# Nanobody variants against ADP-ribose pyrophosphatase

The target is ADP-ribose pyrophosphatase from Aquificales.

Target sequence: MGNTIKLEKDKWESYFNEWDKKYREGAFGEKEVQIEIVDKELGDQVETFWQPLIGLSYDPKDNDFEVVAEKHDHIIHNPVEVYVEEGENGDLLAIEVVQETGMKHIVLFRNK

Starting nanobody, numbered sequentially along the chain: QLQLVESGGGLVQAGGSLRLSCTASGFSGPHGWFRQGPGKEREFVASITRSGGYTYYADSVKGRFTISRDNAKNTLYLQMNSLKSEDTAVYYCATTHDDSYDRYNPEYYDYWGKGTRVTVSS

Computed backbone of the complex, before any changes:
């Protein structure tokens, strides 16, 4: 069971950009990512089905969270809350991003 | 409304260089460069992520072309070096406001410039 943590906004850039650097350096092995959008009326919708993960970033200037996969990019505009579920040794199991509109994006990870 | 304006095209000798520019109002989305040669479909050239942290290139241009962006000027660039006759095409910049898109597929880009012509003479 992983630990779920709400990240304060002033930590988003450092948390994700440092995680991304470690990932690119091989710290967490190879991962795949799946992205689901939770719509109040339609329920969970799979937006991006499992693809190799390239990287993650948060840009505070434009207030955008970006997930970069092998062929697709996923951009989450104007996040207001971010929760992470961590595994062992700083690994990531999931990210929940809540947008200003109330829409949620669930970013799921698995090992290749 | 978001508008994209390319510039910098022209006639150049093989082995030469050109720098294309694309100016957009509200420069916030991911951007790509595509090109269309005579009698061909529009093909992917290069893209840069919204954050600017990742760049992607078609195999045919890797090592010769460099995509970049200058957020202060709301401008996207394509530096084209070591130009070849097969690079002759109309070059388009494109973007999308979609949350998820295939960076290589022109059908995922919603906004396009009118294009700028590059002609590489032998």
């Amino acid at each position: 069971m992983g630990n779920t943590i709400k990240l304060e906004k002033d930590k988003w850039e450092s948390y994700f950009n440092e995680w991304d650097k470690k990932y690119r350096e091989g710290a967490f092995g190879e991962k795949e990512v799946q992205i689901e959008i939770v719509d109040k009326e339609l329920g969970d919708q799979v937006e991006t089905f499992w693809q190799p993960l390239i990287g993650l970033s948060y840009d505070p200037k434009d207030n955008d969270f970006e997930v970069v996969a092998e062929k697709h990019d996923h951009i989450i505009h104007n996040p207001v809350e971010v929760y992470v579920e961590e595994g062992e040794n700083g690994d990531l199991l999931a990210i929940e991003v809540v947008q200003e509109t109330g829409m949620k994006h669930i970013v799921l990870f698995r090992n290749k | 409304q978001l508008q994209l304006v390319e510039s910098g095209g022209g006639l150049v000798q093989a082995g030469g260089s050109l720098r294309l520019s694309c100016t957009a109002s509200g420069f916030s989305g991911p951007h790509g460069w595509f090109r269309q040669g005579p009698g061909k479909e529009r093909e992917f050239v290069a893209s840069i992520t919204r954050s600017g942290g990742y760049t992607y290139y078609a195999d045919s241009v890797k090592g010769r072309f460099t995509i970049s962006r200058d957020n202060a000027k709301n401008t996207l660039y394509l530096q084209m070096n070591s130009l070849k006759s097969e690079d002759t095409a109309v070059y388009y910049c494109a973007t999308t406001h979609d949350d998820s898109y295939d960076r290589y597929n022109p059908e995922y880009y919603d906004y396009w410039g009118k294009g700028t012509r590059v002609t590489v003479s032998s």

All structures and binding outcomes here are computed, not measured.

## 1. Y56L and D102L

As I read it, Y56L with D102L is a loss for predicted binding. In the parent, binder Y56 only grazes target I54 and V68, while binder D102 rests against target H72. The variant has no reliable pose, so its contacts are unknown. The leucines remove an aromatic ring and a negative charge, and either could matter. The starting design remains the parent.

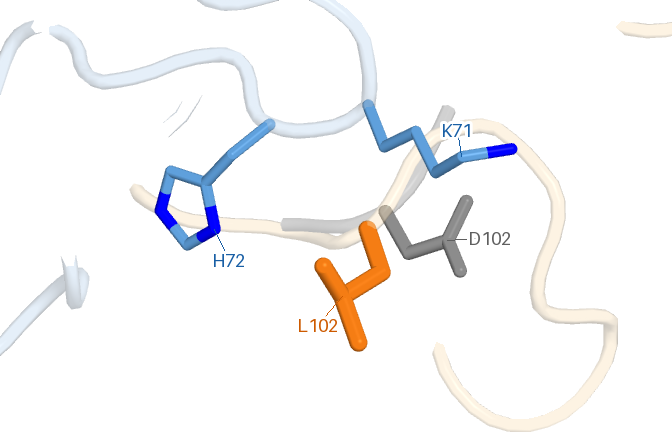
D102L beside target K71 and H72, with the old side chain gray, the new one orange and target residues blue. Here and below, any dashes link polar atoms that lie close in one sampled model; the discussion ignores those that don't recur across predictions.

## 2. P30R and Y104S

P30R and Y104S probably leave the binder holding the target less tightly, according to the prediction. Binder P30 lies against target I75, a strand residue, and binder Y104 against target K71. The variant cannot be placed with confidence. A long, charged arginine may suit the isoleucine poorly, and serine offers the lysine much less surface than a ring does.

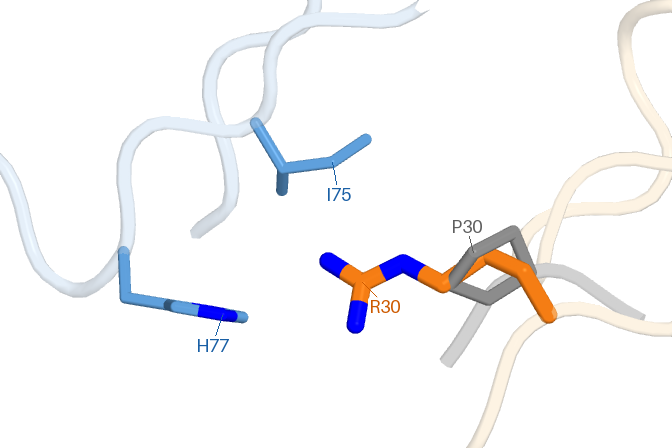
P30R shown with target I75 and H77.

## 3. Y101V and D102Y

Modelled with the target, the Y101V and D102Y variant appears to be a weaker binder. Binder Y101 pairs backbone to backbone with target D73, and also packs against it and forms a further hydrogen bond. No dependable pose shows what survives. Valine could keep the backbone pairing, so the cost may lie in the lost ring, the added bulk beside target H72, or both.

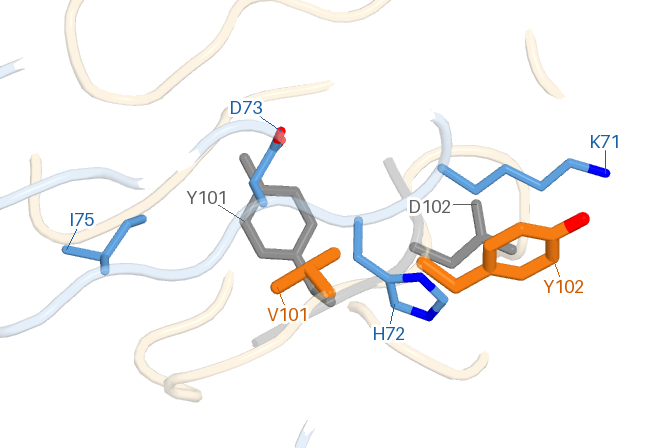
Y101V and D102Y near target K71, H72, D73 and I75.

## 4. S100Y and R103K

With S100Y and R103K, computed binding comes out weaker than for the parent. Binder S100 sits against target E47 and H74 and hydrogen-bonds to target T48. Binder R103 bonds to the target backbone at A69, E70 and K71 and forms a salt bridge with target D73. The new placement is uncertain. Tyrosine may crowd the serine's site, while lysine keeps arginine's charge but changes its shape.

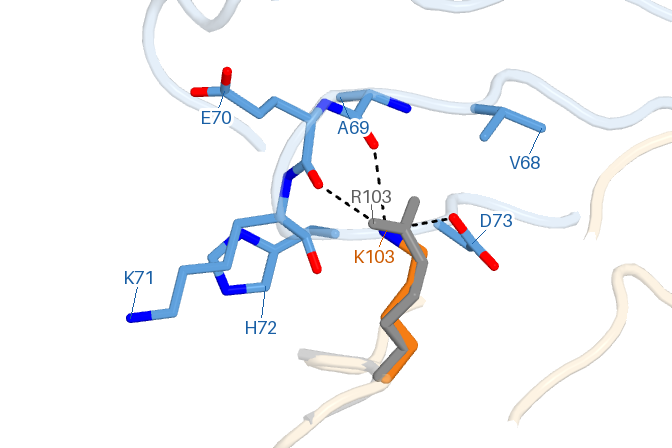
R103K alongside the target stretch from V68 to D73.

## 5. P30K and S100G

Grafting P30K and S100G onto the parent greatly loosens its predicted grip, and no trustworthy complex emerges. The replacements remove the proline that meets target I75 and the serine side chain beside target E47 and H74. Both also give the backbone more freedom, so floppier binding loops are a plausible cause.

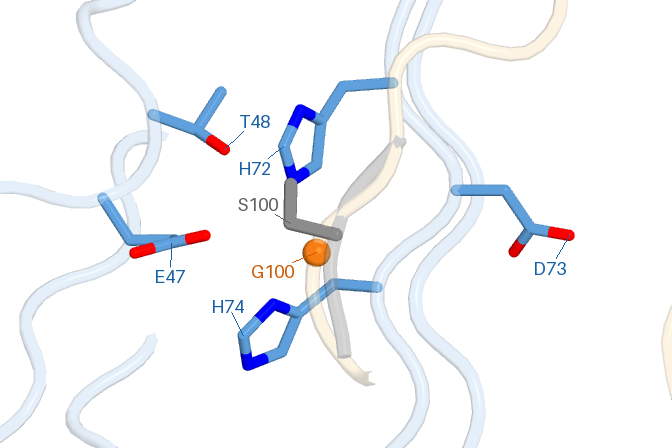
S100G among target E47, T48, H72, D73 and H74.

## 6. Y101M and D102R

The complex with the Y101M and D102R variant is predicted to be far less tight than the parent's. The original residues contact target D73 and H72, respectively, but their replacements have no settled position. Methionine gives up the ring and hydroxyl, and arginine reverses a charge near target K71, where repulsion is possible.

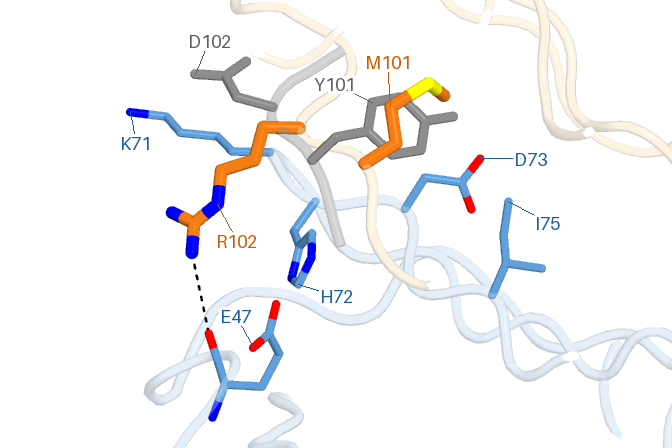
Y101M and D102R with target E47, K71, H72, D73 and I75.

## 7. Y54E and S100T

I read Y54E with S100T as a setback for modelled binding. Binder Y54 covers target I54 and V68 and hydrogen-bonds to D20 in a target helix. Without a credible new pose, I can only infer that glutamate is a poor partner for those nonpolar strand residues. Threonine's extra methyl group may also fit badly beside target E47 and H74.

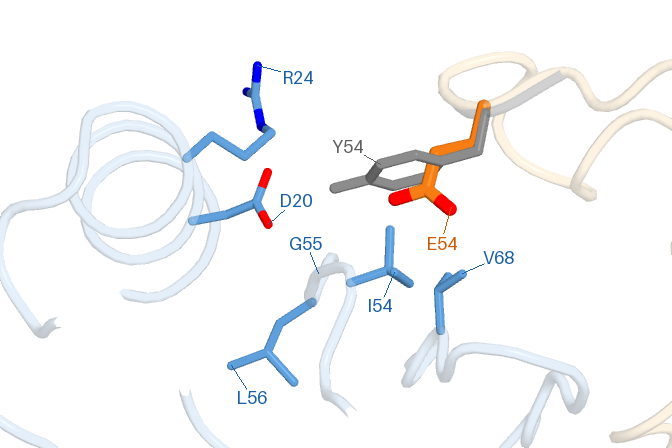
Y54E, laid onto the parent's pose, with target D20, R24, I54, G55, L56 and V68.

## 8. R50K and D110G

R50K and D110G probably leave the binder attached more tightly, by the prediction. Binder R50 forms salt bridges with target D62 and D64, touches target I75 and makes a backbone hydrogen bond to target E66. K50 keeps only the contacts with target D64 and I75, including the bridge. Hydrogen bonds from binder D99 to target H74 and binder S100 to target T48 also disappear.

Binder position 110 has no lasting target contact before or after. The contacts do not explain the gain, and neither replacement can take sole credit. Both carry forward in the new parent.

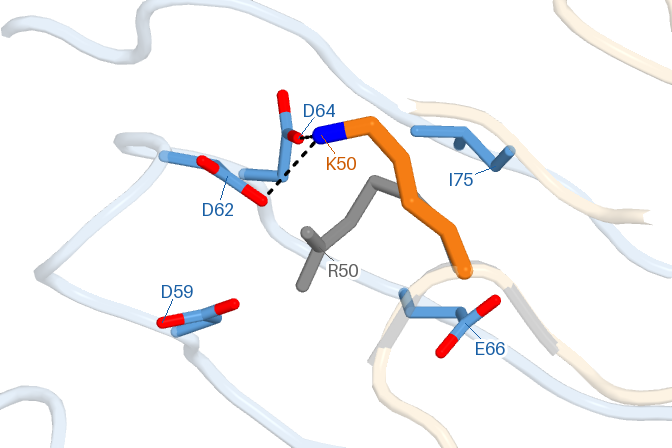
R50K facing target D59, D62, D64, E66 and I75.

## 9. K50N and Y101S

The K50N and Y101S variant looks like a weaker binder when modelled with the target, and its pose is unresolved. Neutral asparagine cannot reproduce the salt bridge from binder K50 to target D64, and serine has little of tyrosine's surface to lay against target D73. Either loss could account for the result.

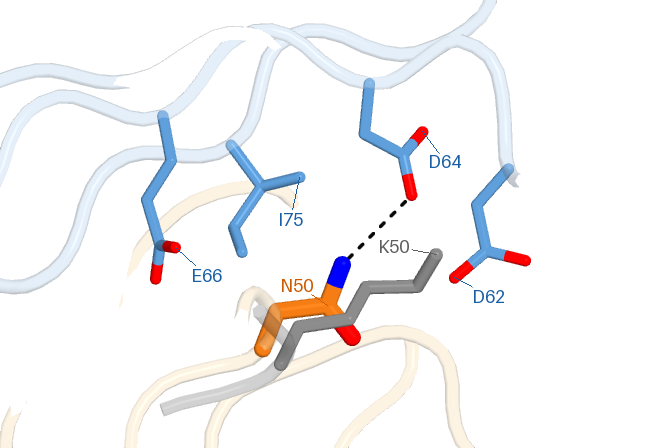
K50N near target D62, D64, E66 and I75.

## 10. Y54I and H97T

With Y54I and H97T, predicted binding falls below the parent's. The new isoleucine still touches target V68 but loses tyrosine's contact with target I54 and its hydrogen bond to target D20. Binder position 97 only brushes target H77 in either form, and binder D99 regains its backbone bond to target H74. The lost contacts point toward Y54I, although it is not tested alone.

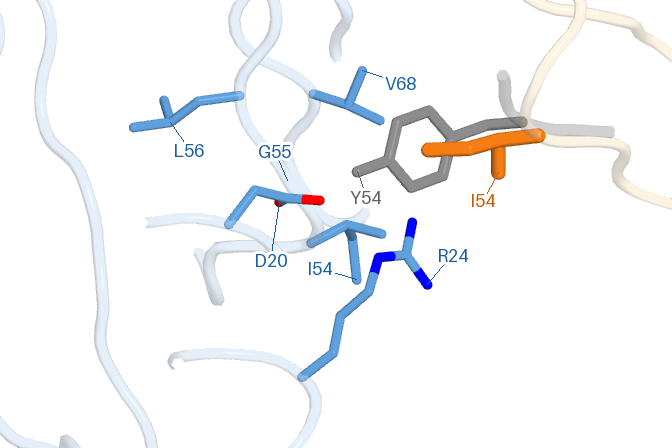
Y54I among target D20, R24, I54, G55, L56 and V68.

## 11. Y101N and D102G

Putting Y101N and D102G into the parent sharply weakens its computed hold. The parent's residues lie against target D73 and H72, whereas the variant finds no convincing placement. Asparagine offers less packing surface and glycine has no side chain, so the loop may lose both contact area and shape.

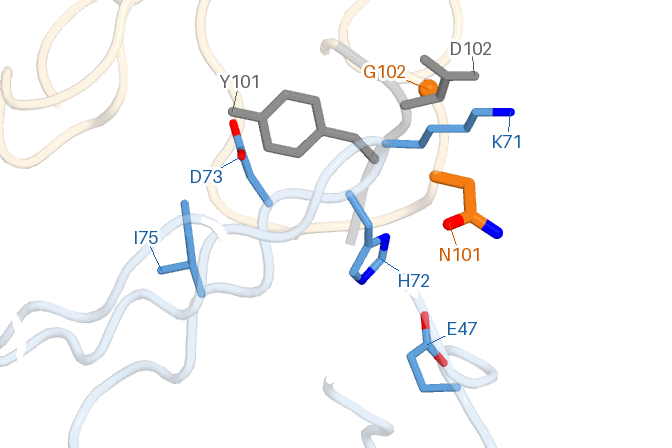
Y101N and D102G beside target E47, K71, H72, D73 and I75.

## 12. Y54M and S100P

The Y54M and S100P variant is expected to form a much looser complex than the parent, and its geometry is uncertain. Methionine lacks the flat ring that covers target I54 and V68. Proline, replacing the serine beside target E47 and H74, might distort the flanking binder residues D99 and Y101, whose backbones pair with the target strand.

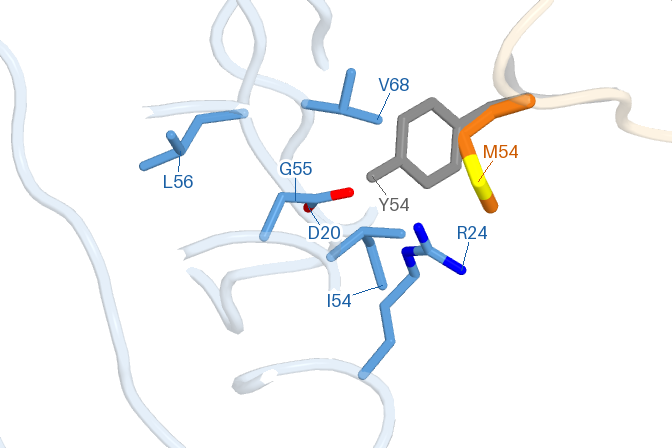
Y54M, superposed on the parent's pose, with target D20, R24, I54, G55, L56 and V68.

## 13. Y54I and R103G

To my eye, Y54I with R103G is a large loss for predicted binding. No reliable pose remains. Glycine removes the arginine side chain that reaches target K71 and D73, and it frees the backbone. Y54I costs less when paired with H97T in variant 10, which suggests that glycine adds a penalty of its own.

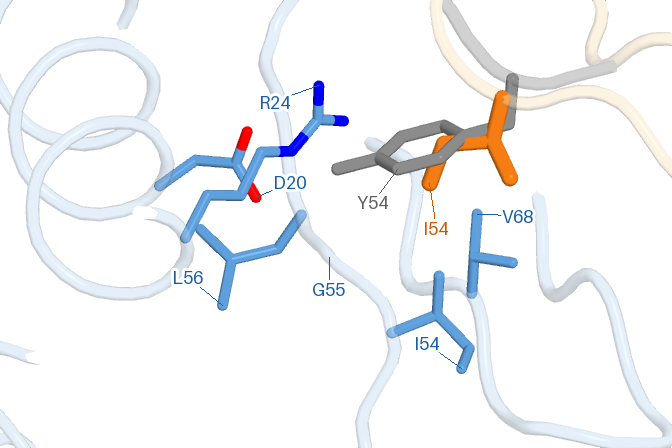
Y54I shown against target D20, R24, I54, G55, L56 and V68.

## 14. Y101F and D102Y

Y101F and D102Y likely leave the binder less firmly attached, as modelled. Binder F101 keeps the backbone pairing and packing with target D73, loses the additional hydrogen bond, and gains a backbone bond to target H72. Binder Y102 still meets that histidine. Elsewhere, binder T49 gains contact with target V68, and binder K50 with target D62.

So much survives that the contacts explain little. The missing hydroxyl at binder position 101 or the missing charge at 102 may be responsible.

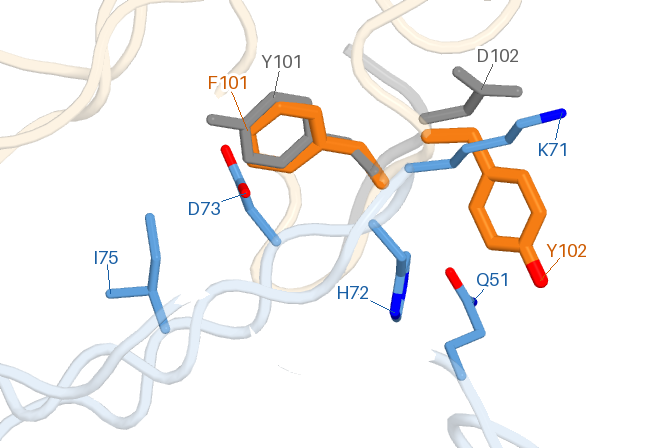
Y101F and D102Y with target Q51, K71, H72, D73 and I75.

## 15. Y101V and R103P

In the modelled complex, the Y101V and R103P variant seems a stronger binder. Binder V101 retains only the backbone pairing with target D73. Binder P103 still leans on target K71 but gives up arginine's hydrogen bonds and salt bridge. Binder T49 now meets target V68 and D73, and binder Y54 bonds to the backbone of target L56. Binder P30 and D102 lose their packing against target I75 and H72, respectively.

Proline may hold the loop in a useful shape, which would fit the poorer results of variants with flexible lysine or glycine there. That remains an inference, since R103P is never tested alone. This variant becomes the parent.

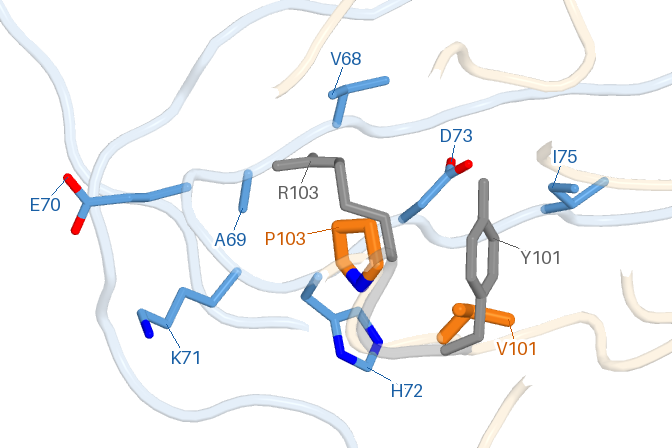
R103P and Y101V along target V68 to D73, with target I75.

## 16. T49N and D99I

With T49N and D99I, computed binding comes out far weaker than for the parent. Binder T49 touches target V68 and D73, while binder D99 pairs with the backbone of target I75 and hydrogen-bonds to target H77. The variant's contacts cannot be assigned. Isoleucine offers the histidine no polar side chain, and asparagine may suit the valine less well than threonine does.

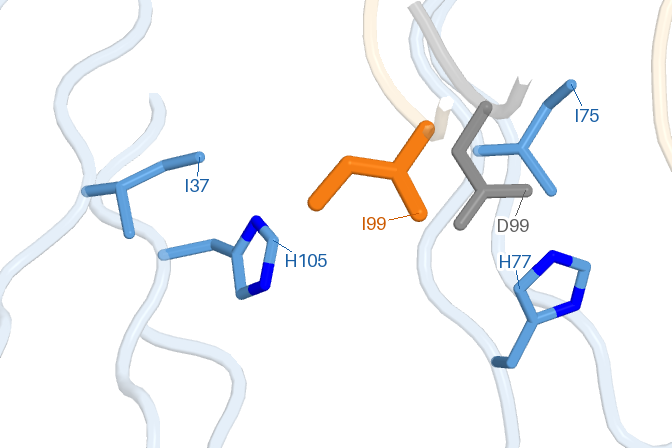
D99I near target I37, I75, H77 and H105.

## 17. S28T and V101Y

Adding S28T and V101Y to the parent improves its predicted grip. The restored binder Y101 keeps the backbone pairing with target D73 and recovers the packing and additional hydrogen bond. Binder D99, S100 and P103 gain packing against target H77, H74 and H72, respectively. Binder T49 loses target V68 and D73, and binder K50 loses target I75.

Binder position 28 makes no persistent contact either way, so tyrosine is the likelier contributor, though an indirect effect of threonine is possible. Both replacements pass into the new parent.

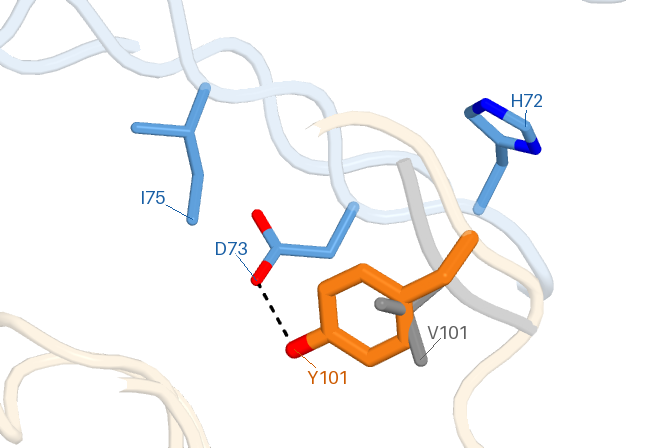
V101Y beside target H72, D73 and I75.

## 18. Y54F and Y56R

The complex with the Y54F and Y56R variant is predicted to be about as tight as the parent's. Binder F54 loses the hydrogen bonds to target D20 and L56 and the contact with target I54, but stays against target G55 and V68 and adds packing with target R24 and L56. Binder R56 keeps tyrosine's bond to the backbone of target A69 and adds a salt bridge with target D73.

Elsewhere, binder T49 trades packing for a hydrogen bond to target E66, binder S51 also bonds there, and binder P103 meets target D73. Binder D99 and S100 lose packing against target H77 and H74. Gains and losses may cancel, and the parent is kept.

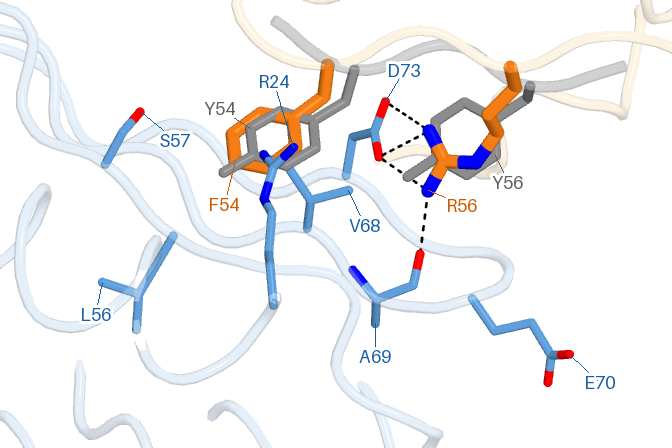
Y54F and Y56R with target R24, L56, S57, V68, A69, E70 and D73.

## The resulting design and what the target wants

Variant 17 is the best overall, with far better predicted binding than the start and a confidently modelled interface. It carries S28T, R50K, R103P and D110G.

Final sequence: QLQLVESGGGLVQAGGSLRLSCTASGFTGPHGWFRQGPGKEREFVASITKSGGYTYYADSVKGRFTISRDNAKNTLYLQMNSLKSEDTAVYYCATTHDDSYDPYNPEYYGYWGKGTRVTVSS

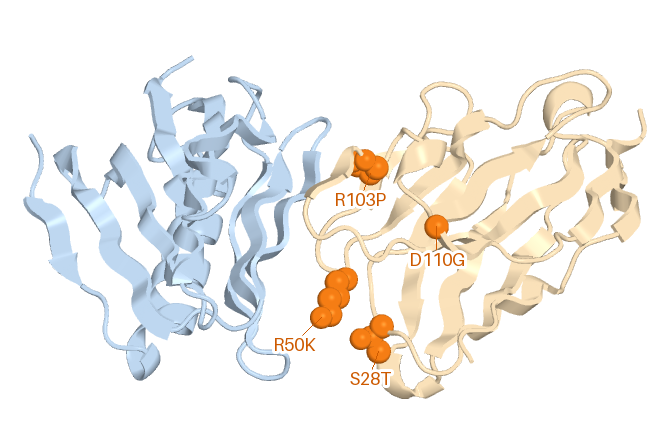
The whole final complex, with the target pale blue, the binder pale orange and side chains that differ from the start as orange spheres.

The predictions favor a binder loop that pairs backbone to backbone with the target strand at D73 and I75. Along that loop, they prefer aspartate at 99 beside target H77, a small polar serine at 100 bonding to target E47, H72 and H74, and tyrosine at 101 against target D73. Binder D102, P103 and Y104 then gather around target K71, where a rigid proline appears able to stand in for a heavily bonded arginine.

Outside the loop, they favor an aromatic ring at binder position 54 over target G55 and V68. Tyrosine there also reaches target D20, although phenylalanine does about as well alongside Y56R. They also favor a positive side chain at binder position 50 opposite target D64, lysine in the best design, and proline at 30 against target I75.

Because the replacements come in pairs, the cautions for single positions are provisional. The predictions argue against nonaromatic residues at binder position 54, long positive side chains at 30, loss of the charge at 50, and glycine at 100, 102 or 103. Every variant that replaces binder D99, S100 or D102 has weaker predicted binding, so these small polar residues are best kept.